# Redesigning a minibinder against an Agreia DUF4166 protein

A phenylalanine on a strand, sharing a surface with leucines, valines and a few arginines, marks this site on the DUF4166 domain-containing protein from Agreia. A 64-residue helical minibinder meets it mainly through helices 1 and 3. Every structure and every effect on binding described here is predicted by computation, not measured.

Target sequence: MSGARRSVYRVLLGDQADRLQPQLSDYVDGAVRGEAGIGRGVYEFAGPTRAWLAPLFALIVRANALFGERGENVGLTVVNVPHADGRGRVCLSSTRSFAFPGVTRAMEDTMLAGRDGLLHDFLGRRRFLEVSLRLGVSSEGWLRMRSVGTWLWLGRLRVPVPRIFSARVDLTERWDSTTASQKVEVTLTHPVLGRVFEYRGSFTYEPRGGPIDAVDTAAIDRRF

Starting binder: SMKLAREFVKWFYKLLVAAADRDEDPERARKFKEKLQKVLDKNGDFTPEAFEELLKLMFEYVAQ

Predicted complex (target, then binder):
């Protein structure tokens, strides 16, 4: 009963979710199926950490996974859709928009609560890039995620990404009482190059942002 | 070494062919295989230049 429409976060965090800052509950619990959660605000920074990295990330911009643009004070919109996939598995699909001058970039993903206790985050329009994440709650009650592995999905093939071509993902979501807003920070750290990509921003979140069309899960239904 | 790098690029090429062979869209698979073969024909061997081209084709393929 209490878990009938559990969020991916609650399923994976279990009892740890009780230690989250209470102001995160709208984000973590989300809207019921058929409604979007909508966040709006500003990224203080978004993009590759150095300008010379931009061409590397531009290669994958068409896939809606990452981007080569970088900037400050970039418009933030996030749309979160809790749903089940075609096999009834607990999912959250999101689109994060980055409103740069002259172009808006998107990051699309579907998060799947894995039976292995990990969040399997499938990025891109075709969900081709998988990052498996371990979730936790900090002593301050912040939501934290850290990657434990990266894979490419080439059709039905799941291929581990060699470490030289991957980055460790660190994500934090927290409530800031001073600004009465939610703060997100994501960093990608390459084993040789150090921090290569990041976004950090502040936003307010509406968990009942209105109805939304059903999510196409065809890309992930046969995975695992 | 140069020998190991060549073997890695060859492995990557074979991986992309295997992905195309499993694609449910036969026209997409055919077009992708043609592009992969053209990279090989152009470069003559599994060189670093071939790898760069194969990587670009992979990202184009997964974006479709």
């Amino acid at each position: 009963m209490s878990g009938a429409r559990r969020s991916v976060y609650r399923v994976l965090l279990g009892d740890q979710a009780d230690r989250l800052q209470p102001q995160l509950s709208d984000y973590v619990d989300g809207a019921v199926r058929g409604e979007a959660g909508i966040g709006r605000g500003v990224y203080e920074f978004a993009g590759p950490t150095r300008a010379w990295l931009a061409p590397l990330f531009a290669l994958i911009v068409r896939a809606n996974a990452l981007f080569g643009e970088r900037g400050e004070n970039v418009g933030l919109t996030v749309v979160n859709v809790p749903h089940a996939d075609g096999r009834g598995r607990v999912c959250l699909s999101s689109t994060r928009s980055f409103a740069f001058p002259g172009v808006t970039r998107a990051m699309e993903d579907t998060m799947l609560a894995g039976r292995d206790g990990l969040l399997h985050d499938f990025l891109g329009r075709r969900r081709f890039l998988e990052v498996s994440l371990r979730l936790g709650v900090s002593s301050e009650g912040w939501l934290r995620m850290r990657s434990v592995g990266t894979w490419l999905w080439l059709g039905r093939l799941r291929v581990p990404v060699p470490r030289i071509f991957s980055a460790r993902v660190d994500l934090t979501e927290r409530w800031d009482s001073t600004t009465a807003s939610q703060k997100v920070e994501v960093t990608l750290t390459h084993p040789v190059l150090g921090r290569v990509f990041e976004y950090r921003g502040s936003f307010t979140y509406e968990p009942r942002g209105g109805p939304i069309d059903a999510v196409d899960t065809a890309a992930i239904d046969r995975r695992f | 070494s140069m020998k190991l790098a060549r073997e890695f690029v060859k492995w990557f090429y074979k991986l992309l062919v295997a992905a195309a062979d499993r694609d449910e869209d036969p026209e997409r698979a055919r077009k992708f295989k043609e592009k992969l073969q053209k990279v090989l024909d152009k470069n003559g061997d599994f060189t670093p230049e071939a790898f760069e081209e194969l990587l670009k084709l992979m990202f184009e393929y997964v974006a479709q």

Helix 1 initially lays F8, W11, L15 and A19 along target F165, V159 and L154, while helix 3 brings F59 and V62 against target F128. Each design modifies the parent sequence, meaning the best so far. Residues belong to the binder unless marked as the target's.

## 1. R22E+Y61F

R22E+Y61F ranks about level with the parent sequence. R22 originally rests on target L157, and Y61 has a backbone hydrogen bond with target R126. The variant cannot be placed reliably, so the fate of these contacts is unknown. Neither replacement is kept.

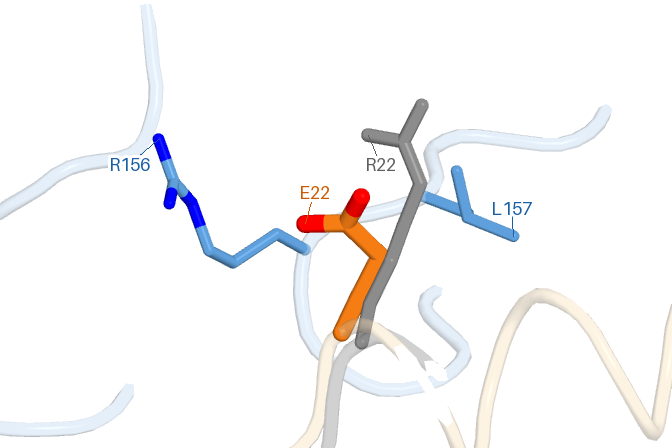
R22E near target R156 and L157, with the old side chain gray, the new one orange and target residues blue. Here and below, any dashes link polar atoms that lie close in one sampled model; some don't hold up in repeat predictions, and the text doesn't count them.

## 2. L15V+Y61F

With L15V+Y61F, predicted affinity is essentially unchanged, and the parent sequence stands. Valine shortens a side chain that lies against target L154 and V159, while phenylalanine removes the hydroxyl of Y61. The new contacts are too uncertain to interpret.

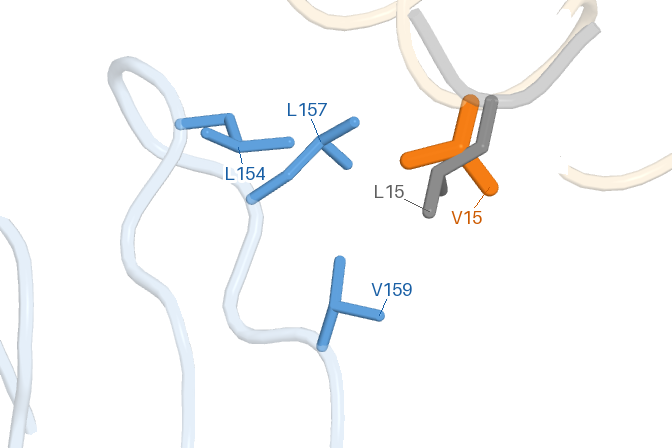
L15V beside target L154, L157 and V159.

## 3. M58F

M58F is computed to be unfavorable and is set aside. The flexible methionine on helix 3 fits against target L152 and L154. A rigid ring may be harder to accommodate in this sequence, though there is no dependable pose to check.

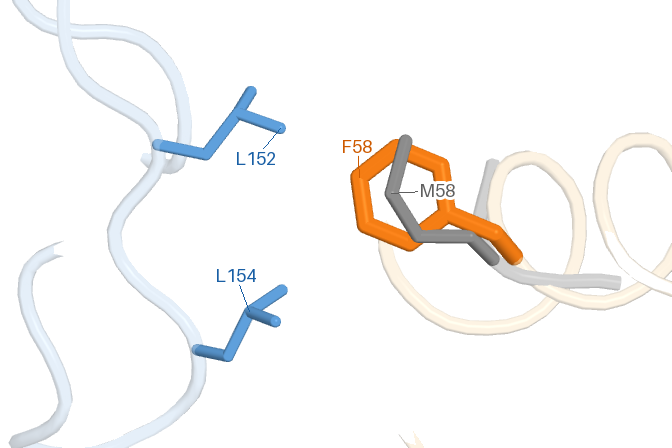
M58F with target L152 and L154.

## 4. L16W

L16W ranks lower and is dropped. L16, on helix 1, only grazes target L154. The much larger tryptophan might crowd its surroundings, but its placement is unresolved.

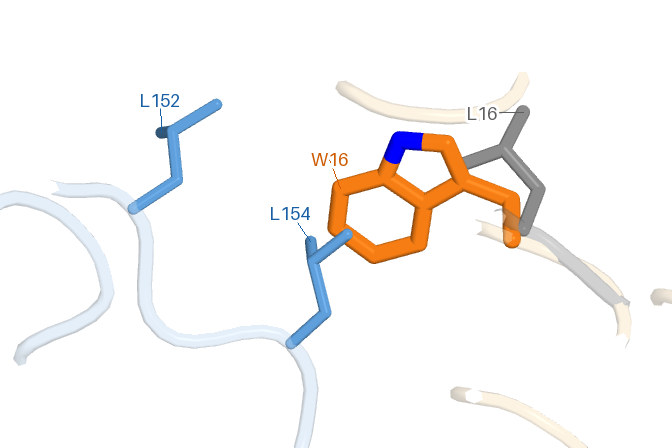
L16W laid onto the earlier pose, near target L152 and L154.

## 5. F8L+L15V

Predicted affinity rises with F8L+L15V, which becomes the parent sequence. L8 retains the contact with target F165, and V15 keeps target V159 while giving up target L154. Between them, W11 gains target P162. Smaller hydrophobic side chains may let helix 1 settle better, although neither replacement is tested alone.

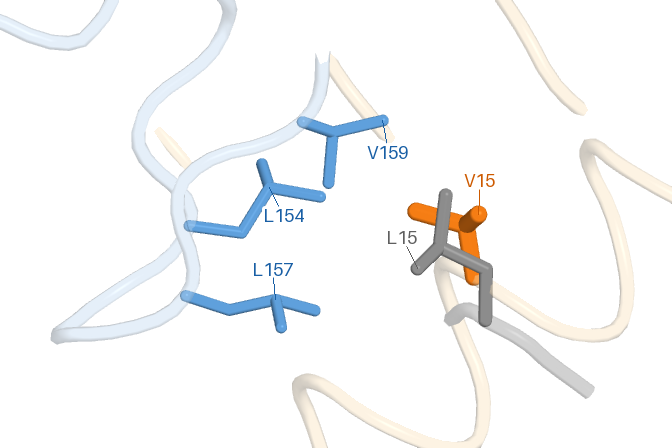
L15V against target L154, L157 and V159.

## 6. E24P

E24P ranks below the parent sequence and is discarded. The loop glutamate forms a salt bridge with target R222. Proline removes the charge and restricts the backbone; either could matter, but the resulting binding mode is uncertain.

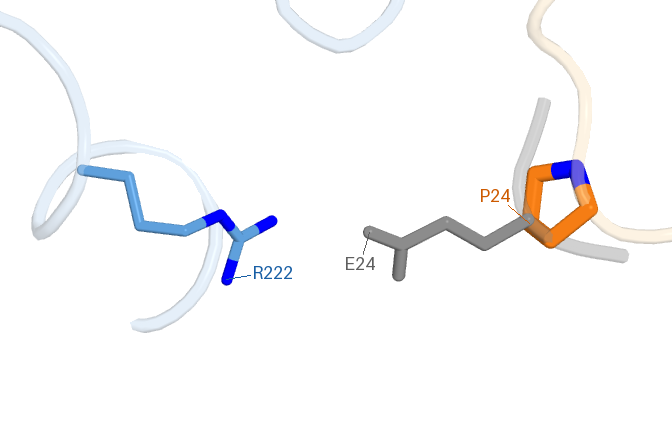
E24P and target R222.

## 7. R22P+V62A

Predicted affinity falls sharply with R22P+V62A, so neither is retained. R22 only brushes target R156 and L157, whereas V62 sits against target F128. Proline may disrupt the end of helix 1, and alanine offers less hydrophobic surface. No reliable structure is available, and the effects cannot be separated.

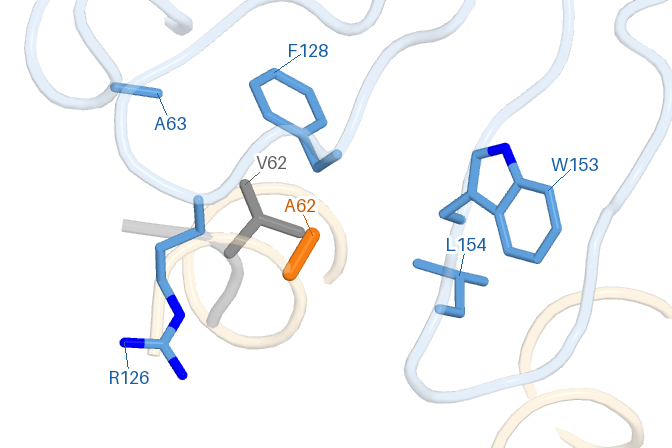
V62A among target A63, R126, F128, W153 and L154.

## 8. E24D+F59K

E24D+F59K is computed to be strongly unfavorable and is rejected. Aspartate shortens the acid that pairs with target R222. Lysine puts a charge where F59 nestles among target L59, I60 and F128. That seems the costlier change, but it is not isolated and the variant's pose is doubtful.

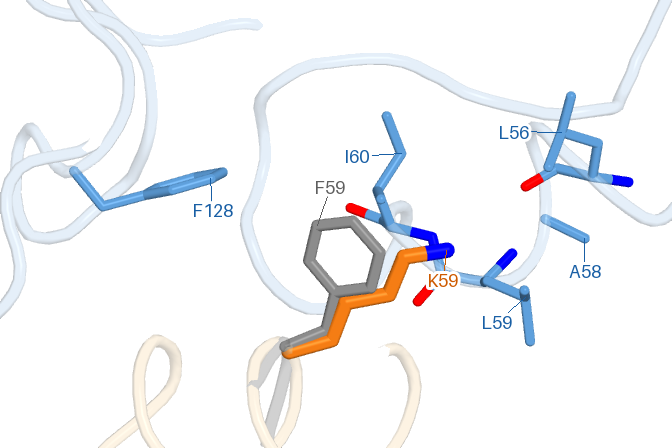
F59K laid onto the earlier pose, near target L59, I60 and F128.

## 9. V15Q

V15Q leaves the ranking about the same, and valine stays. Both side chains contact target V159, suggesting that glutamine's methylene groups can stand in for a small hydrophobic residue here.

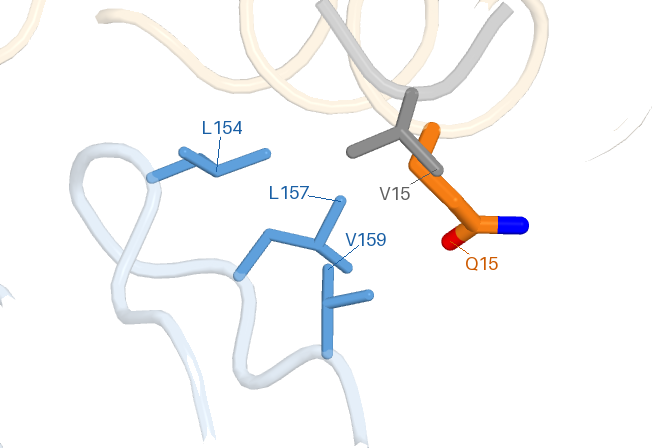
V15Q alongside target L154, L157 and V159.

## 10. M58F

M58F ranks far higher this time and joins the parent sequence. Where M58 touches only target L152, the ring reaches target F128, L152 and L154. The binder shifts: L4 gains target I164 and F165, and W11 trades target V159 for L152. F51 leaves target F165, and the bridge from E24 to target R222 opens.

The same replacement is unfavorable in design 3, whose sequence differs only in lacking F8L+L15V. A slimmer helix 1 plausibly makes room for the ring to sit in this hydrophobic patch.

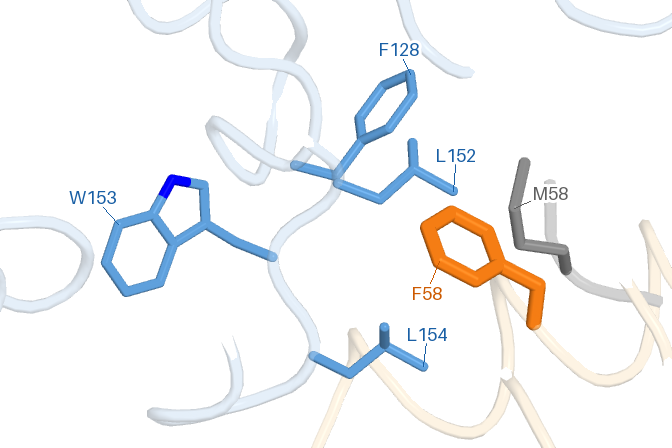
M58F among target F128, L152, W153 and L154.

## 11. V62I

V62I is computed to be favorable and is carried forward. In the shifted pose, valine contacts target L154; isoleucine keeps it and adds target R126 and F128. The extra carbon appears to fill space near the end of helix 3, outweighing contacts lost between F58 and target L152 and between Y61 and target L154.

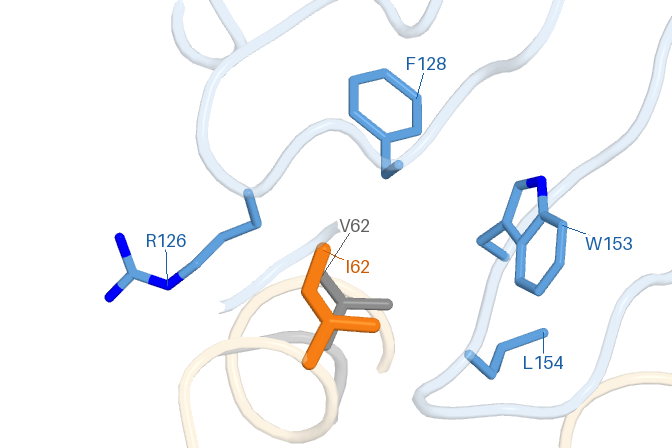
V62I with target R126, F128, W153 and L154.

## 12. A63D

Predicted affinity holds roughly steady with A63D, which is not adopted. Alanine scarcely reaches target R126, whereas aspartate lies against it and forms a salt bridge. F51 also gains target I60, and F59 target R125. However, W11, L55 and I62 lose target L152, L59 and F128, respectively, which may cancel the benefit.

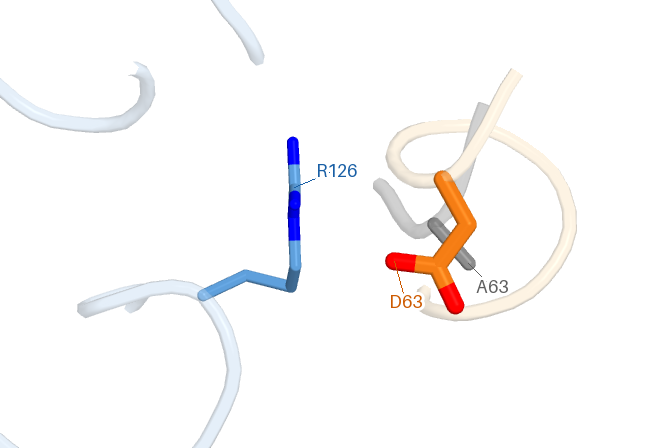
A63D beside target R126.

## 13. F59Y

F59Y ranks far lower, so phenylalanine remains. F59 contacts target A63 and F128, but tyrosine keeps only the former. V15, F58 and I62 also lose target V159, L154 and R126, respectively, although Q64 gains a backbone hydrogen bond with target R126. The added hydroxyl probably fits poorly in this nonpolar spot and disturbs the wider interface.

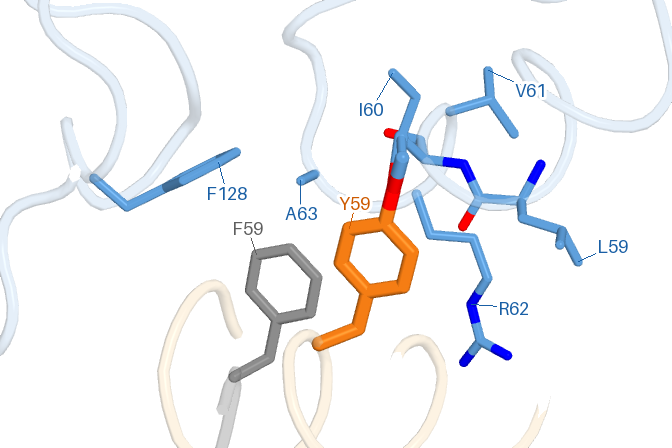
F59Y among target L59, I60, R62, A63 and F128.

## 14. A18L+K56D

A18L+K56D ranks higher and becomes the parent sequence. Leucine turns a marginal touch on target L157 into proper packing, as R22 loses that contact. K56 has no consistent partner, whereas D56 forms a salt bridge with target R62. Binder A63 adds a backbone hydrogen bond with target R126. Hydrophobic reach and complementary charge could each contribute, and their shares are unknown.

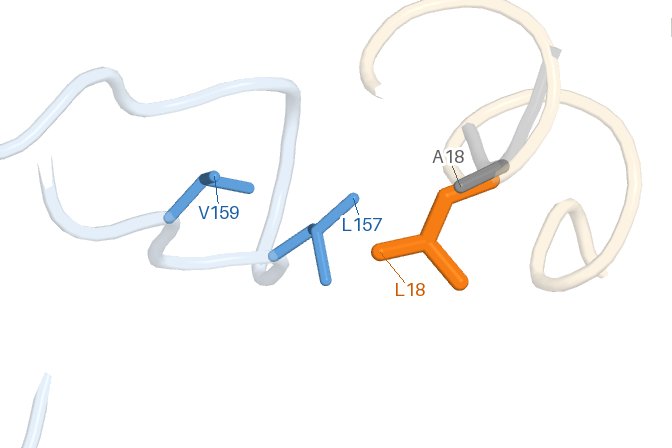
A18L next to target L157 and V159.

## 15. E7G

With E7G, predicted affinity falls steeply, and glutamate is kept. E7 leans on target F165, which glycine hardly reaches. Across the interface, F58 exchanges target F128 and L154 for L152, and I62 loses target R126. New contacts from V15 and Q64 apparently do not compensate. Besides removing a side chain, glycine may loosen helix 1.

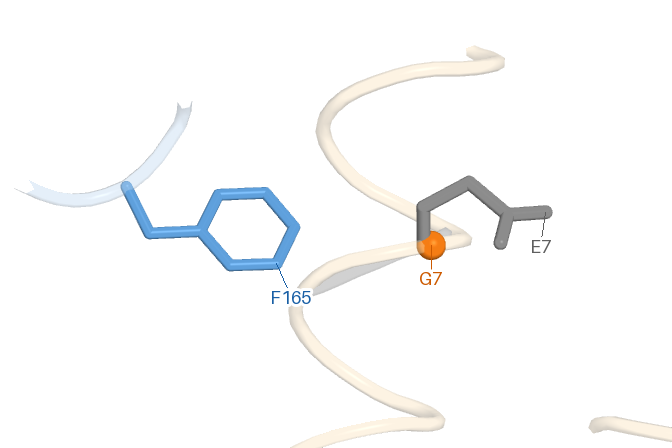
E7G near target F165.

## 16. P48F+A63D

P48F+A63D is computed to be about neutral, leaving the parent sequence in place. The loop proline has no stable target contact, and phenylalanine merely skims target P55. D63 preserves the backbone hydrogen bond with target R126 and adds salt bridges to target R125 and R126. As in design 12, these bring no clear gain, perhaps because water competes for the charges.

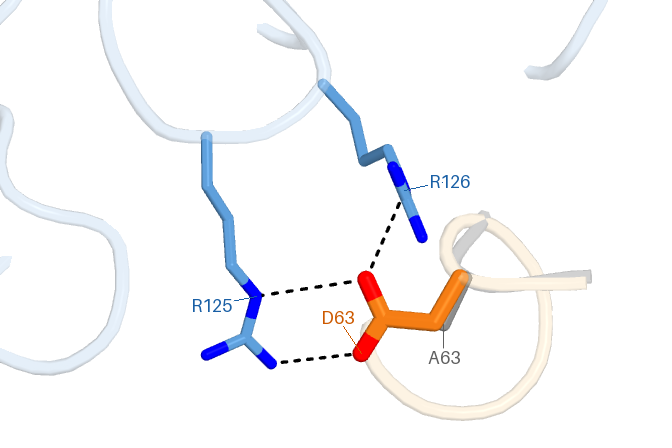
A63D with target R125 and R126.

## 17. A19M+L55P

A19M+L55P ranks much lower and is abandoned. M19 keeps alanine's contact with target L154 and adds target F128, while P55 keeps leucine's with target L59 and adds target R62. Yet the binder moves, separating L4, V15 and I62 from target I164, V159 and L154, respectively. Proline within helix 3 is the likelier cause, since it interrupts helical hydrogen bonding, but methionine may contribute.

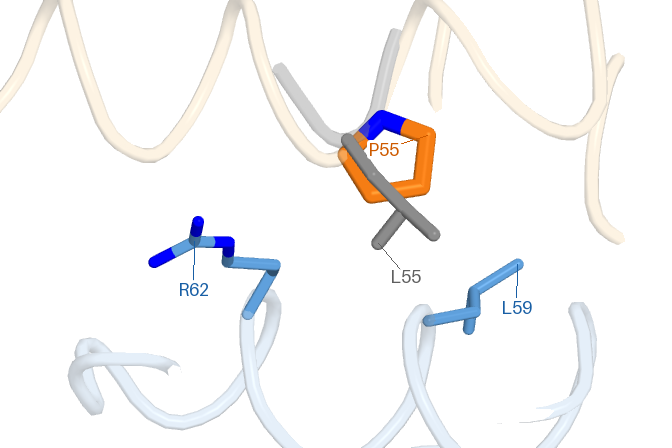
L55P near target L59 and R62, with the old binder laid onto the new pose.

## 18. L8I+W11F

L8I+W11F is computed to be highly unfavorable and is not kept. I8, like leucine, contacts target F165. W11 spans target L152, V161, P162 and F165, whereas F11 reaches only the last two. L4 also loses target I164, and I62 target R126, despite gains by V15 and R22. The smaller ring may underfill the site, though a β-branched residue at position 8 could also strain the helix.

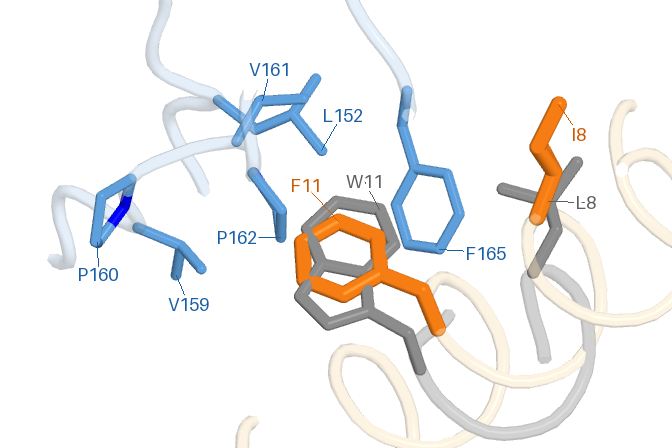
L8I+W11F among target L152, V161, P162 and F165.

## The resulting binder and its interface

The best sequence is design 14, carrying F8L+L15V+A18L+K56D+M58F+V62I. It ranks far higher than the starting binder, and its interface is predicted with confidence.

Final binder: SMKLARELVKWFYKVLVLAADRDEDPERARKFKEKLQKVLDKNGDFTPEAFEELLDLFFEYIAQ

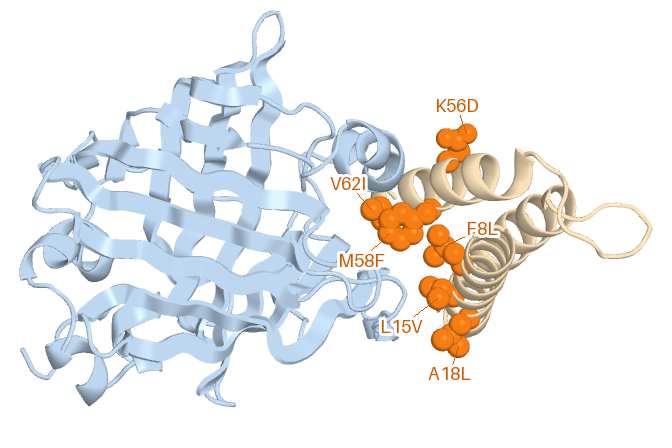
The final complex, with the target pale blue, the binder pale orange and side chains that differ from the start as orange spheres.

The predictions favor two intact helices presenting closely fitted hydrophobic side chains. On helix 3, that means phenylalanines at 58 and 59 and isoleucine at 62 around target F128, with F58 favorable only in the background containing the smaller L8 and V15. On helix 1, they favor the broad ring of W11, with L4, E7 and L8 covering target F165. Position 15 tolerates glutamine as well as valine. Leucine at 18 and aspartate at 56, facing target L157 and R62, are favorable as a pair.

The predictions argue against a hydroxyl, and probably a charge, at 59, and against glycine at 7 or tryptophan at 16. Every design that introduces proline ranks lower, and extra salt bridges from position 63 bring no clear predicted benefit.